User: Which surface of this bacterial plasmid stabilization protein does the nanobody cover?

Target: MNKFHVVLTDHAIADLKGIAKNLRDQIHQDLKTLECTPFPTGSLIKRLKGFRPPVYRLRSGDFRVLYHIGEETVTILSLIDRKELERAIKRLKI

Starting nanobody: EVQLVESGGGVVQPGGSLRLSCAASGSGIILLRAYWYRQAAGIERELIATITTRGRTKYVDSVKGRFTISRDNSENTMYLQMNSLRAEDTGLYYCAAAIRYGEYAHLYWGQGTLVTVSS

Here is the predicted structure of the unmutated complex.
């Protein structure tokens, strides 16, 4: 097993539709990096506190990509403007 | 259009067996990690079994040893063999799967199939 499959949820798909096309294209390129390197290894990816199972955040320009890591999969939960991160975290807490 | 369709639910006596099927429709798709969930009345949907593309399985304790998840990649179908059924296994059983059609995979859900375990 040498790659993760990036999997979009319905919520993440809806989030992408609300983003301008040129920004969506950049986000798509950044999502591809998660196929190989979804774990924290620098400033771009951090593990968010207070989530079980763990939730990670990828920085993509002014957007934050929230996801969890499973076996063979990286599941994209939400894509949000960095200004709205608190609201998204509240929605994802279980 | 990609769809997941469950089948095989029904009424069975305690101690009996059922085999659920979940078929992914569509051409040019790749069935990735797959899941079975169940939901009893008044209870949250519970993940009960998962299977990876290479066949690695995991189960919750309440079904371990009694249920077996499997897949047939040539048919884009996954299964749940349910043995030694108990009344508490009654519920609506959902399949879910990450399915690639094009650049990314999306998470799809079936509509559910009802399993009733009663004497």
């Amino acid at each position: 097993m040498n790659k993760f499959h990036v999997v979009l949820t319905d919520h993440a798909i809806a989030d992408l539709k609300g983003i301008a096309k040129n920004l969506r294209d950049q986000i798509h390129q950044d999502l591809k990096t998660l196929e190989c390197t979804p774990f924290p290894t620098g400033s771009l990816i951090k593990r968010l506190k207070g989530f079980r199972p763990p939730v990670y955040r990828l920085r993509s320009g002014d957007f934050r990509v929230l996801y969890h890591i499973g076996e063979e999969t990286v599941t994209i939960l939400s894509l949000i403007d960095r200004k709205e991160l608190e609201r998204a975290i509240k929605r994802l807490k279980i | 259009e990609v769809q997941l369709v469950e089948s095989g639910g029904g009424v069975v006596q305690p101690g009996g067996s059922l085999r659920l099927s979940c078929a992914a429709s569509g051409s040019g798709i790749i069935l990735l990690r797959a899941y079975w969930y169940r939901q009893a009345a008044g209870i949250e949907r519970e993940l009960i079994a998962t299977i990876t593309t290479r066949g690695r399985t995991k189960y919750v304790d309440s079904v371990k040893g009694r249920f077996t998840i499997s897949r047939d990649n040539s048919e884009n179908t996954m299964y749940l063999q349910m043995n030694s059924l108990r009344a508490e296994d009654t519920g609506l059983y959902y399949c879910a799967a990450a399915i690639r059609y094009g650049e990314y995979a999306h998470l799809y859900w079936g509509q559910g199939t009802l399993v009733t375990v009663s004497s």

Reply: It covers the target's His5 to Leu8 strand, helical residues including Ile13, His28 and Lys32, and the stretch from Glu71 to Thr73. The nanobody's CDR3 pairs with the strand, while CDR2 meets the acidic Glu71 and Glu72. Numbering is sequential along each chain. All structures and binding effects here are computed predictions rather than measurements.

User: Does changing the nanobody's Thr52 to Arg and Arg56 to Tyr compromise binding?

Reply: Yes, predicted binding weakens. In the parent, meaning the best design so far, these CDR2 residues touch target Glu71, with Thr52 also against Glu72. The variant has no reliable pose. Losing the salt bridge from Arg56 to Glu71 may matter, but the two effects cannot be separated.

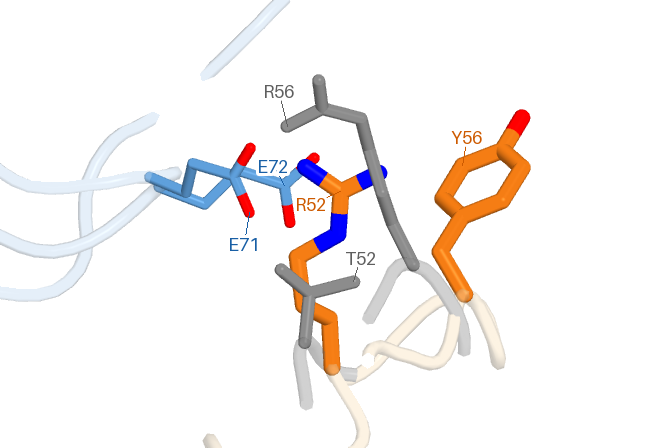
Thr52 to Arg and Arg56 to Tyr beside Glu71 and Glu72, with old side chains gray, new ones orange and target residues blue. Here and below, any dashes link polar atoms that lie close in one sampled model; the discussion ignores those that don't recur across predictions.

User: Could Ala105 to Ser cost the binder some grip?

Reply: Yes, the modelled grip loosens. Ala105 in CDR3 makes backbone hydrogen bonds with target Val6 and Leu8 and rests against Val7. Serine's placement is uncertain, but its hydroxyl may suit that nonpolar neighbor poorly.

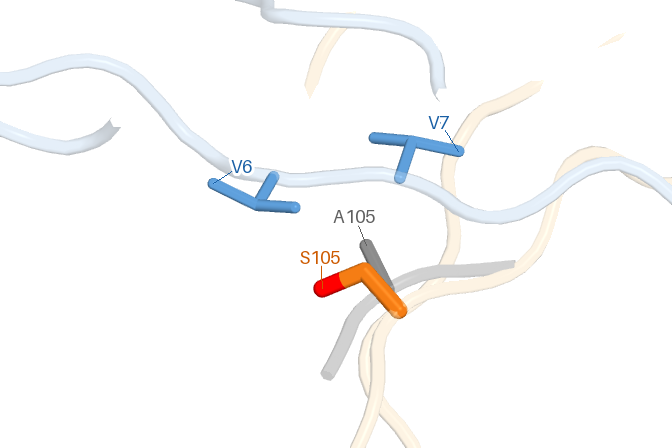
Ala105 to Ser beside target Val6 and Val7.

User: Is Arg100 to Phe with Leu107 to Met worth pursuing?

Reply: No, it is predicted to bind far worse. In the parent's CDR3, Arg100 grazes target His5 and Leu107 forms a backbone hydrogen bond with Leu8. The variant cannot be placed reliably, leaving the drop unexplained.

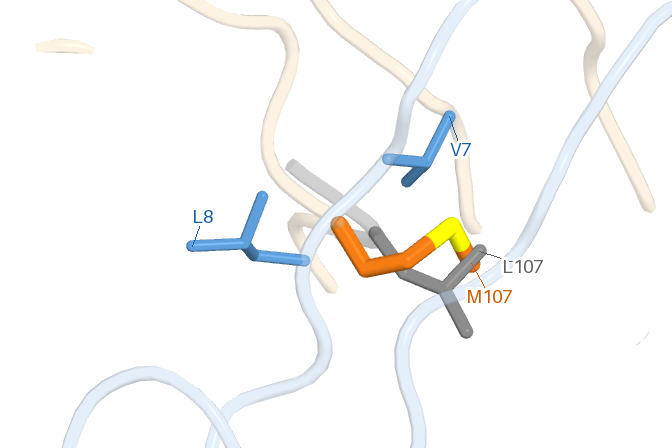
Leu107 to Met beside target Val7 and Leu8.

User: Which binds more tightly, the His106 to Leu variant or the parent?

Reply: The parent, by prediction. His106 in CDR3 lies against target Leu8 and Ile13. Leucine gives no dependable pose, suggesting that greater hydrophobicity alone is not enough here.

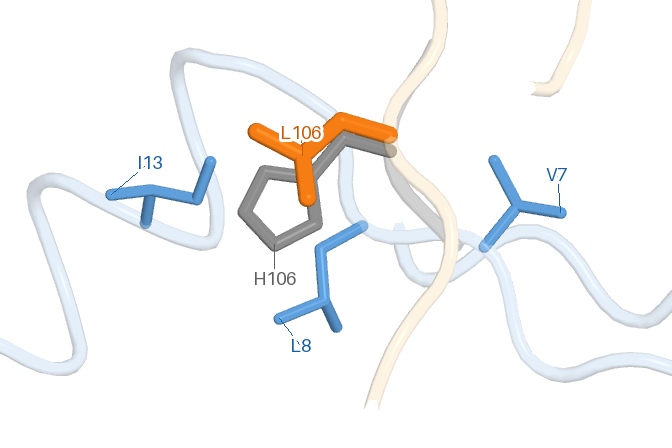
His106 to Leu beside target Val7, Leu8 and Ile13.

User: I'm deciding whether to order Lys58 to Ala. Does it bind better or worse?

Reply: Worse; computed binding drops. Lys58 in CDR2 only brushes target Glu71, but its positive charge may complement that acidic loop. The variant's contacts are uncertain.

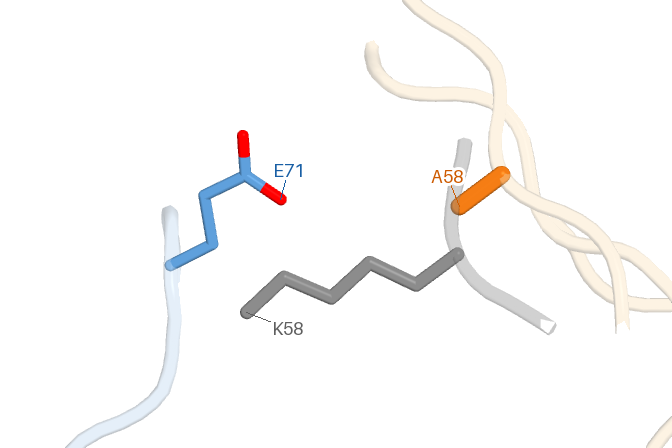
Lys58 to Ala beside target Glu71.

User: Does Tyr104 to Phe compromise binding?

Reply: No, it is a large predicted improvement and becomes the parent. Tyr104 in CDR3 sits against target Val6, Leu8 and His28, hydrogen bonding to His28's side chain and backbone. Phenylalanine gives up those bonds, keeps the packing and also reaches Leu31 and Lys32. Without its hydroxyl, the ring probably settles better into this largely nonpolar pocket.

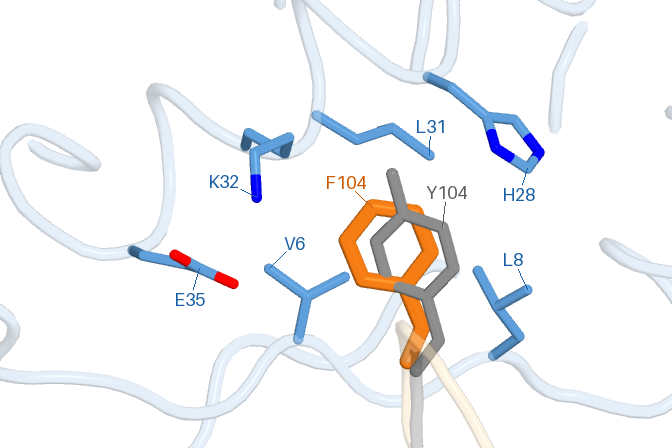
Tyr104 to Phe among target Val6, Leu8, His28, Leu31 and Lys32.

User: Could Leu32 to Asn with Arg33 to Lys loosen the grip?

Reply: Yes, the predicted grip loosens sharply. In the parent's CDR1, Leu32 touches target His5, while Arg33 meets Glu71 and Thr73 and hydrogen bonds to Glu71's backbone. With no trustworthy variant structure, neither substitution can be singled out.

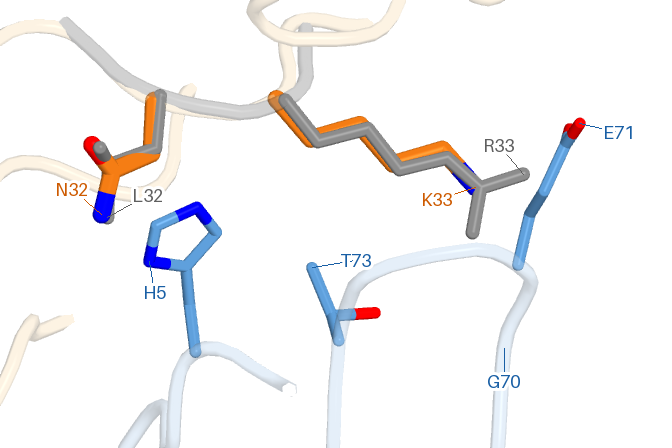
Leu32 to Asn and Arg33 to Lys beside target His5, Glu71 and Thr73.

User: Is Thr52 to Phe worth pursuing?

Reply: No, modelled binding is much worse. Like threonine, the ring touches target Glu71 and Glu72, but binder Arg33 and Arg56 lose their packing against Glu71. Its bulk seems to displace them.

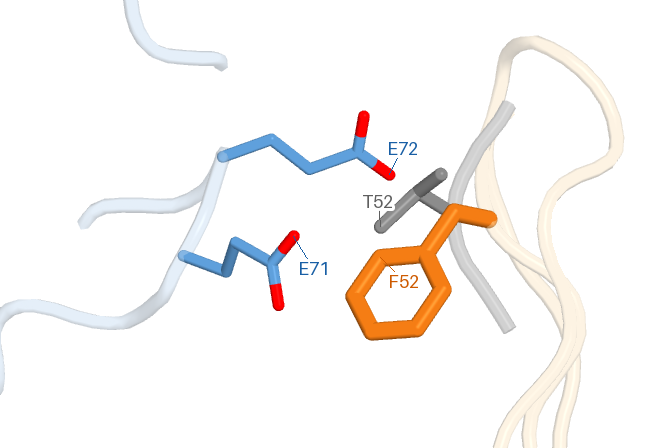
Thr52 to Phe beside target Glu71 and Glu72.

User: Compare His106 to Pro with the parent: which binds more tightly?

Reply: The parent, by a wide predicted margin. Histidine touches target Leu8 and Ile13, whereas the variant has no clear placement. Proline restricts the backbone and may distort the strand pairing made by binder residues 105 and 107.

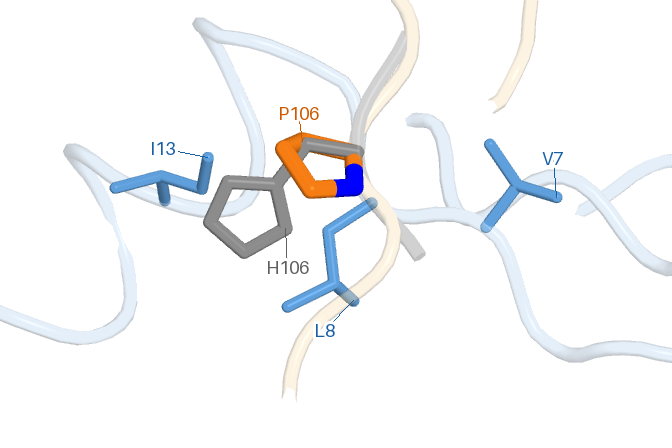
His106 to Pro, laid onto the parent's pose, beside target Val7, Leu8 and Ile13.

User: If I order Thr52 to Ile, should I expect better or worse binding?

Reply: Expect far worse. Isoleucine keeps contact with target Glu71 but loses Glu72. Binder Thr53 also loses its backbone hydrogen bond to Glu72, and Arg56 its packing against Glu71. Although branched like threonine, isoleucine may be too large or too nonpolar here.

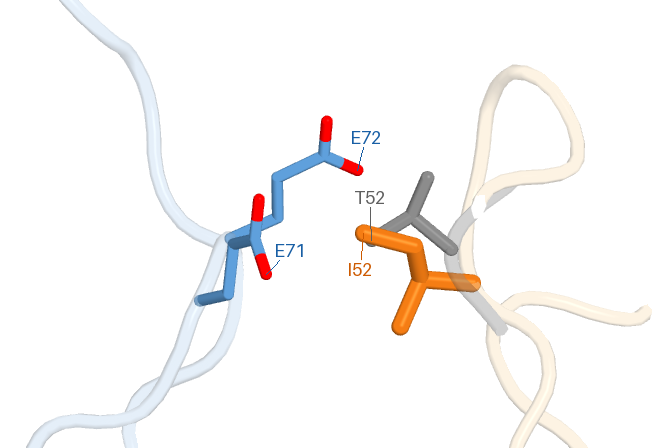
Thr52 to Ile beside target Glu71 and Glu72.

User: Does Thr52 to Tyr compromise binding?

Reply: Yes, severely in the prediction. Tyrosine still touches both target glutamates, but binder Arg33 and Arg56 lose contacts with Glu71, and binder Arg100 approaches the like-charged target Lys32. Offering a hydroxyl apparently cannot compensate for the bulk.

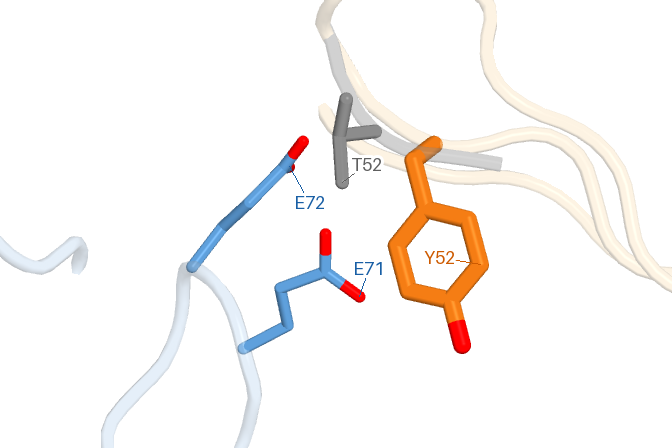
Thr52 to Tyr beside target Glu71 and Glu72.

User: Could Leu32 to Val with Glu103 to Gln cost some grip?

Reply: Yes, the computed grip loosens. Valine still meets target His5, and glutamine in CDR3 skims His28 and Lys32 as glutamate does, plus Glu35. Elsewhere, binder Thr53 loses a hydrogen bond to Glu72 and Arg56 its packing against Glu71, so the cost may be indirect.

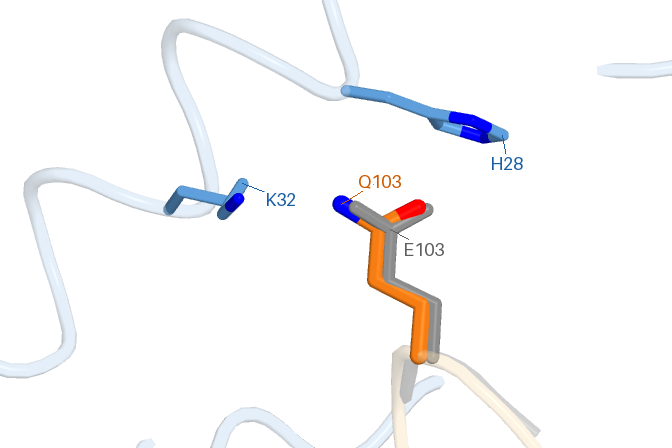
Glu103 to Gln beside target His28 and Lys32.

User: Is Leu107 to Val worth pursuing?

Reply: No, it is predicted to bind worse. Valine loses leucine's backbone hydrogen bond with target Leu8 and only grazes Val7, Leu8 and Asp10. Binder Arg33 also lets go of Glu71 and Thr73. The changed shape may shift how the nanobody sits.

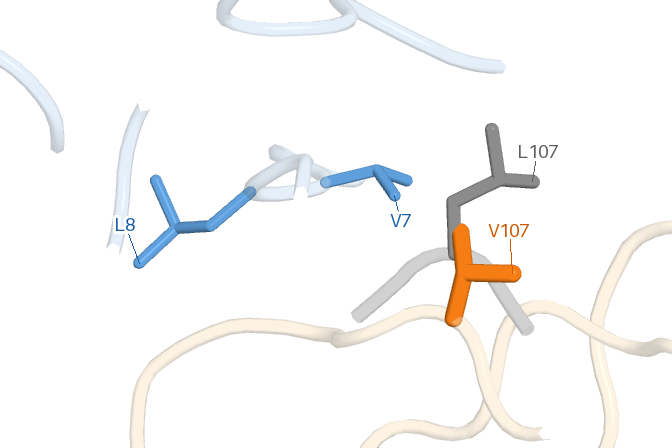
Leu107 to Val beside target Val7 and Leu8.

User: Which binds more tightly, the parent or Leu32 to Ser with Arg54 to His?

Reply: The parent is predicted to, by far. Its Leu32 rests on target His5, while Arg54 in CDR2 scarcely reaches Glu72. The variant's pose is unresolved; lost nonpolar packing is plausible, though either substitution could contribute.

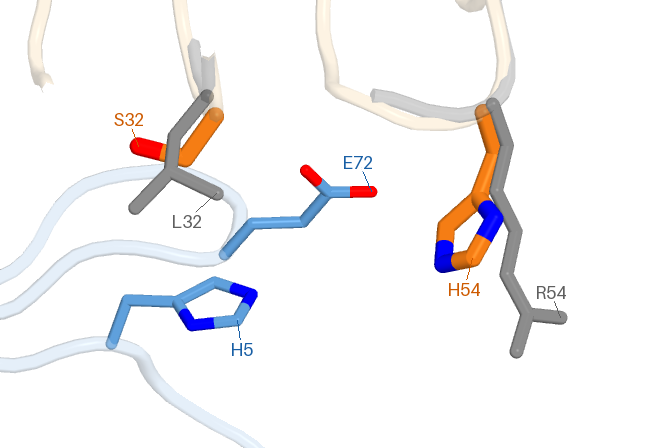
Leu32 to Ser and Arg54 to His, laid onto the parent's pose, beside target His5 and Glu72.

User: I'm considering ordering Arg33 to Thr. Does it bind better or worse?

Reply: Far better in the prediction, and it joins Phe104 in the parent. Arginine's contacts with target Glu71 and Thr73 give way to packing against Glu72, with hydrogen bonds from both backbone and side chain. A short hydroxyl-bearing residue seems well sized to hold that glutamate close.

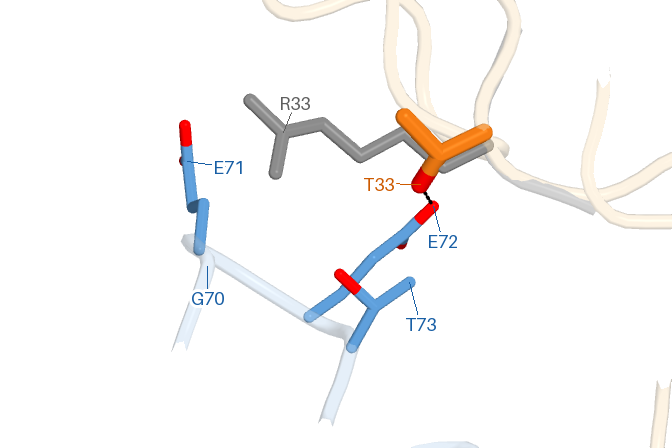
Arg33 to Thr beside target Glu71, Glu72 and Thr73.

User: Does Tyr101 to Ser with His106 to Ile compromise binding?

Reply: No, predicted binding improves, and both are carried forward. Position 101 in CDR3 has no lasting target contact either way. Isoleucine keeps histidine's contact with target Ile13 but not Leu8. Its branching near the backbone might favor a strand more than leucine's shape does, but the parents differ, and Ser101 may contribute.

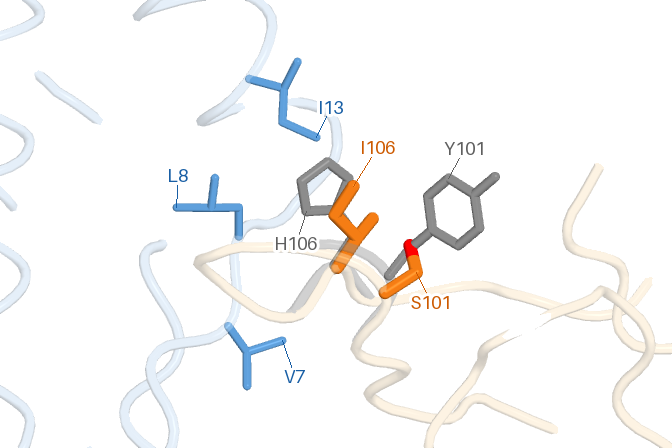
Tyr101 to Ser and His106 to Ile, with target Val7, Leu8 and Ile13.

User: Could Ala105 to Gln with Leu107 to Tyr weaken the grip?

Reply: Yes, the modelled grip weakens greatly. Both parent residues pair with the target strand, with Ala105 against Val7 and Leu107 now against Thr9. No convincing pose emerges, but larger side chains could obstruct that pairing.

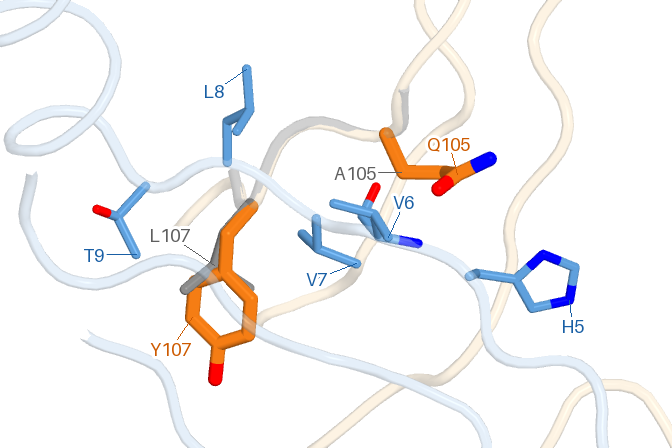
Ala105 to Gln and Leu107 to Tyr along target His5 to Thr9.

User: Is Ala98 to Asn with Ala105 to Phe worth pursuing?

Reply: No, computed binding is far worse. Both CDR3 positions still touch target Val7, and Phe105 keeps the backbone bonds while adding His5. Binder Leu32 gains contact with Glu72 and Thr73, while Thr33 loses its packing against Glu72. Crowding is possible, but these contacts do not clearly explain so large a drop.

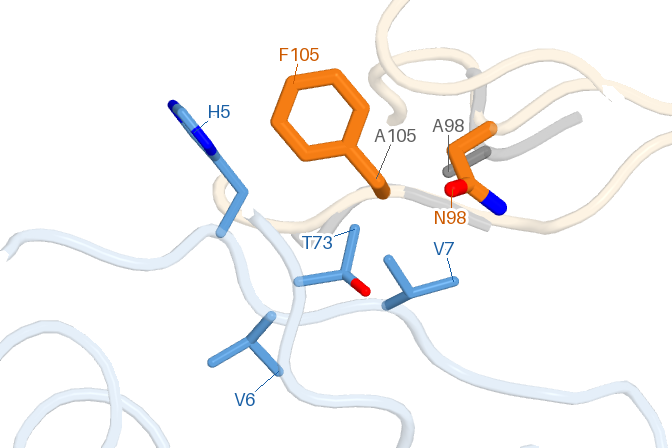
Ala98 to Asn and Ala105 to Phe beside target His5, Val6, Val7 and Thr73.

User: Which design is best overall?

Reply: The one carrying Arg33 to Thr, Tyr101 to Ser, Tyr104 to Phe and His106 to Ile. It is predicted to bind far better than the start, with a confidently modelled interface.

Its sequence: EVQLVESGGGVVQPGGSLRLSCAASGSGIILLTAYWYRQAAGIERELIATITTRGRTKYVDSVKGRFTISRDNSENTMYLQMNSLRAEDTGLYYCAAAIRSGEFAILYWGQGTLVTVSS

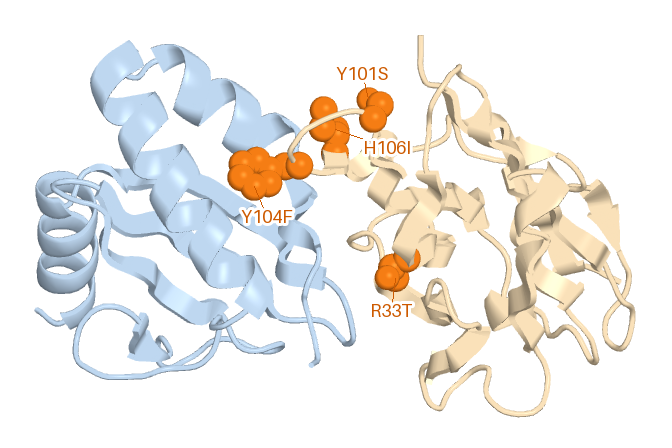
The final complex, with the target pale blue, the binder pale orange and side chains that differ from the start as orange spheres.

User: What does this target want from a binder?

Reply: The predictions favor a CDR3 that pairs with the target's Val6 to Leu8 backbone through a small Ala105 and through Leu107, while Phe104 fills the pocket between strand and helix. Ile106 against target Ile13 is favored too, though only seen together with Ser101.

At the acidic loop, they favor compact, polar threonines at binder positions 33, 52 and 53 around Glu72, with positive Arg56 and Lys58 near Glu71. Leu32 against target His5 seems worth keeping, though it is never changed alone.

They disfavor larger residues at 52 or 105, a ring hydroxyl at 104, leucine or proline at 106, and valine at 107.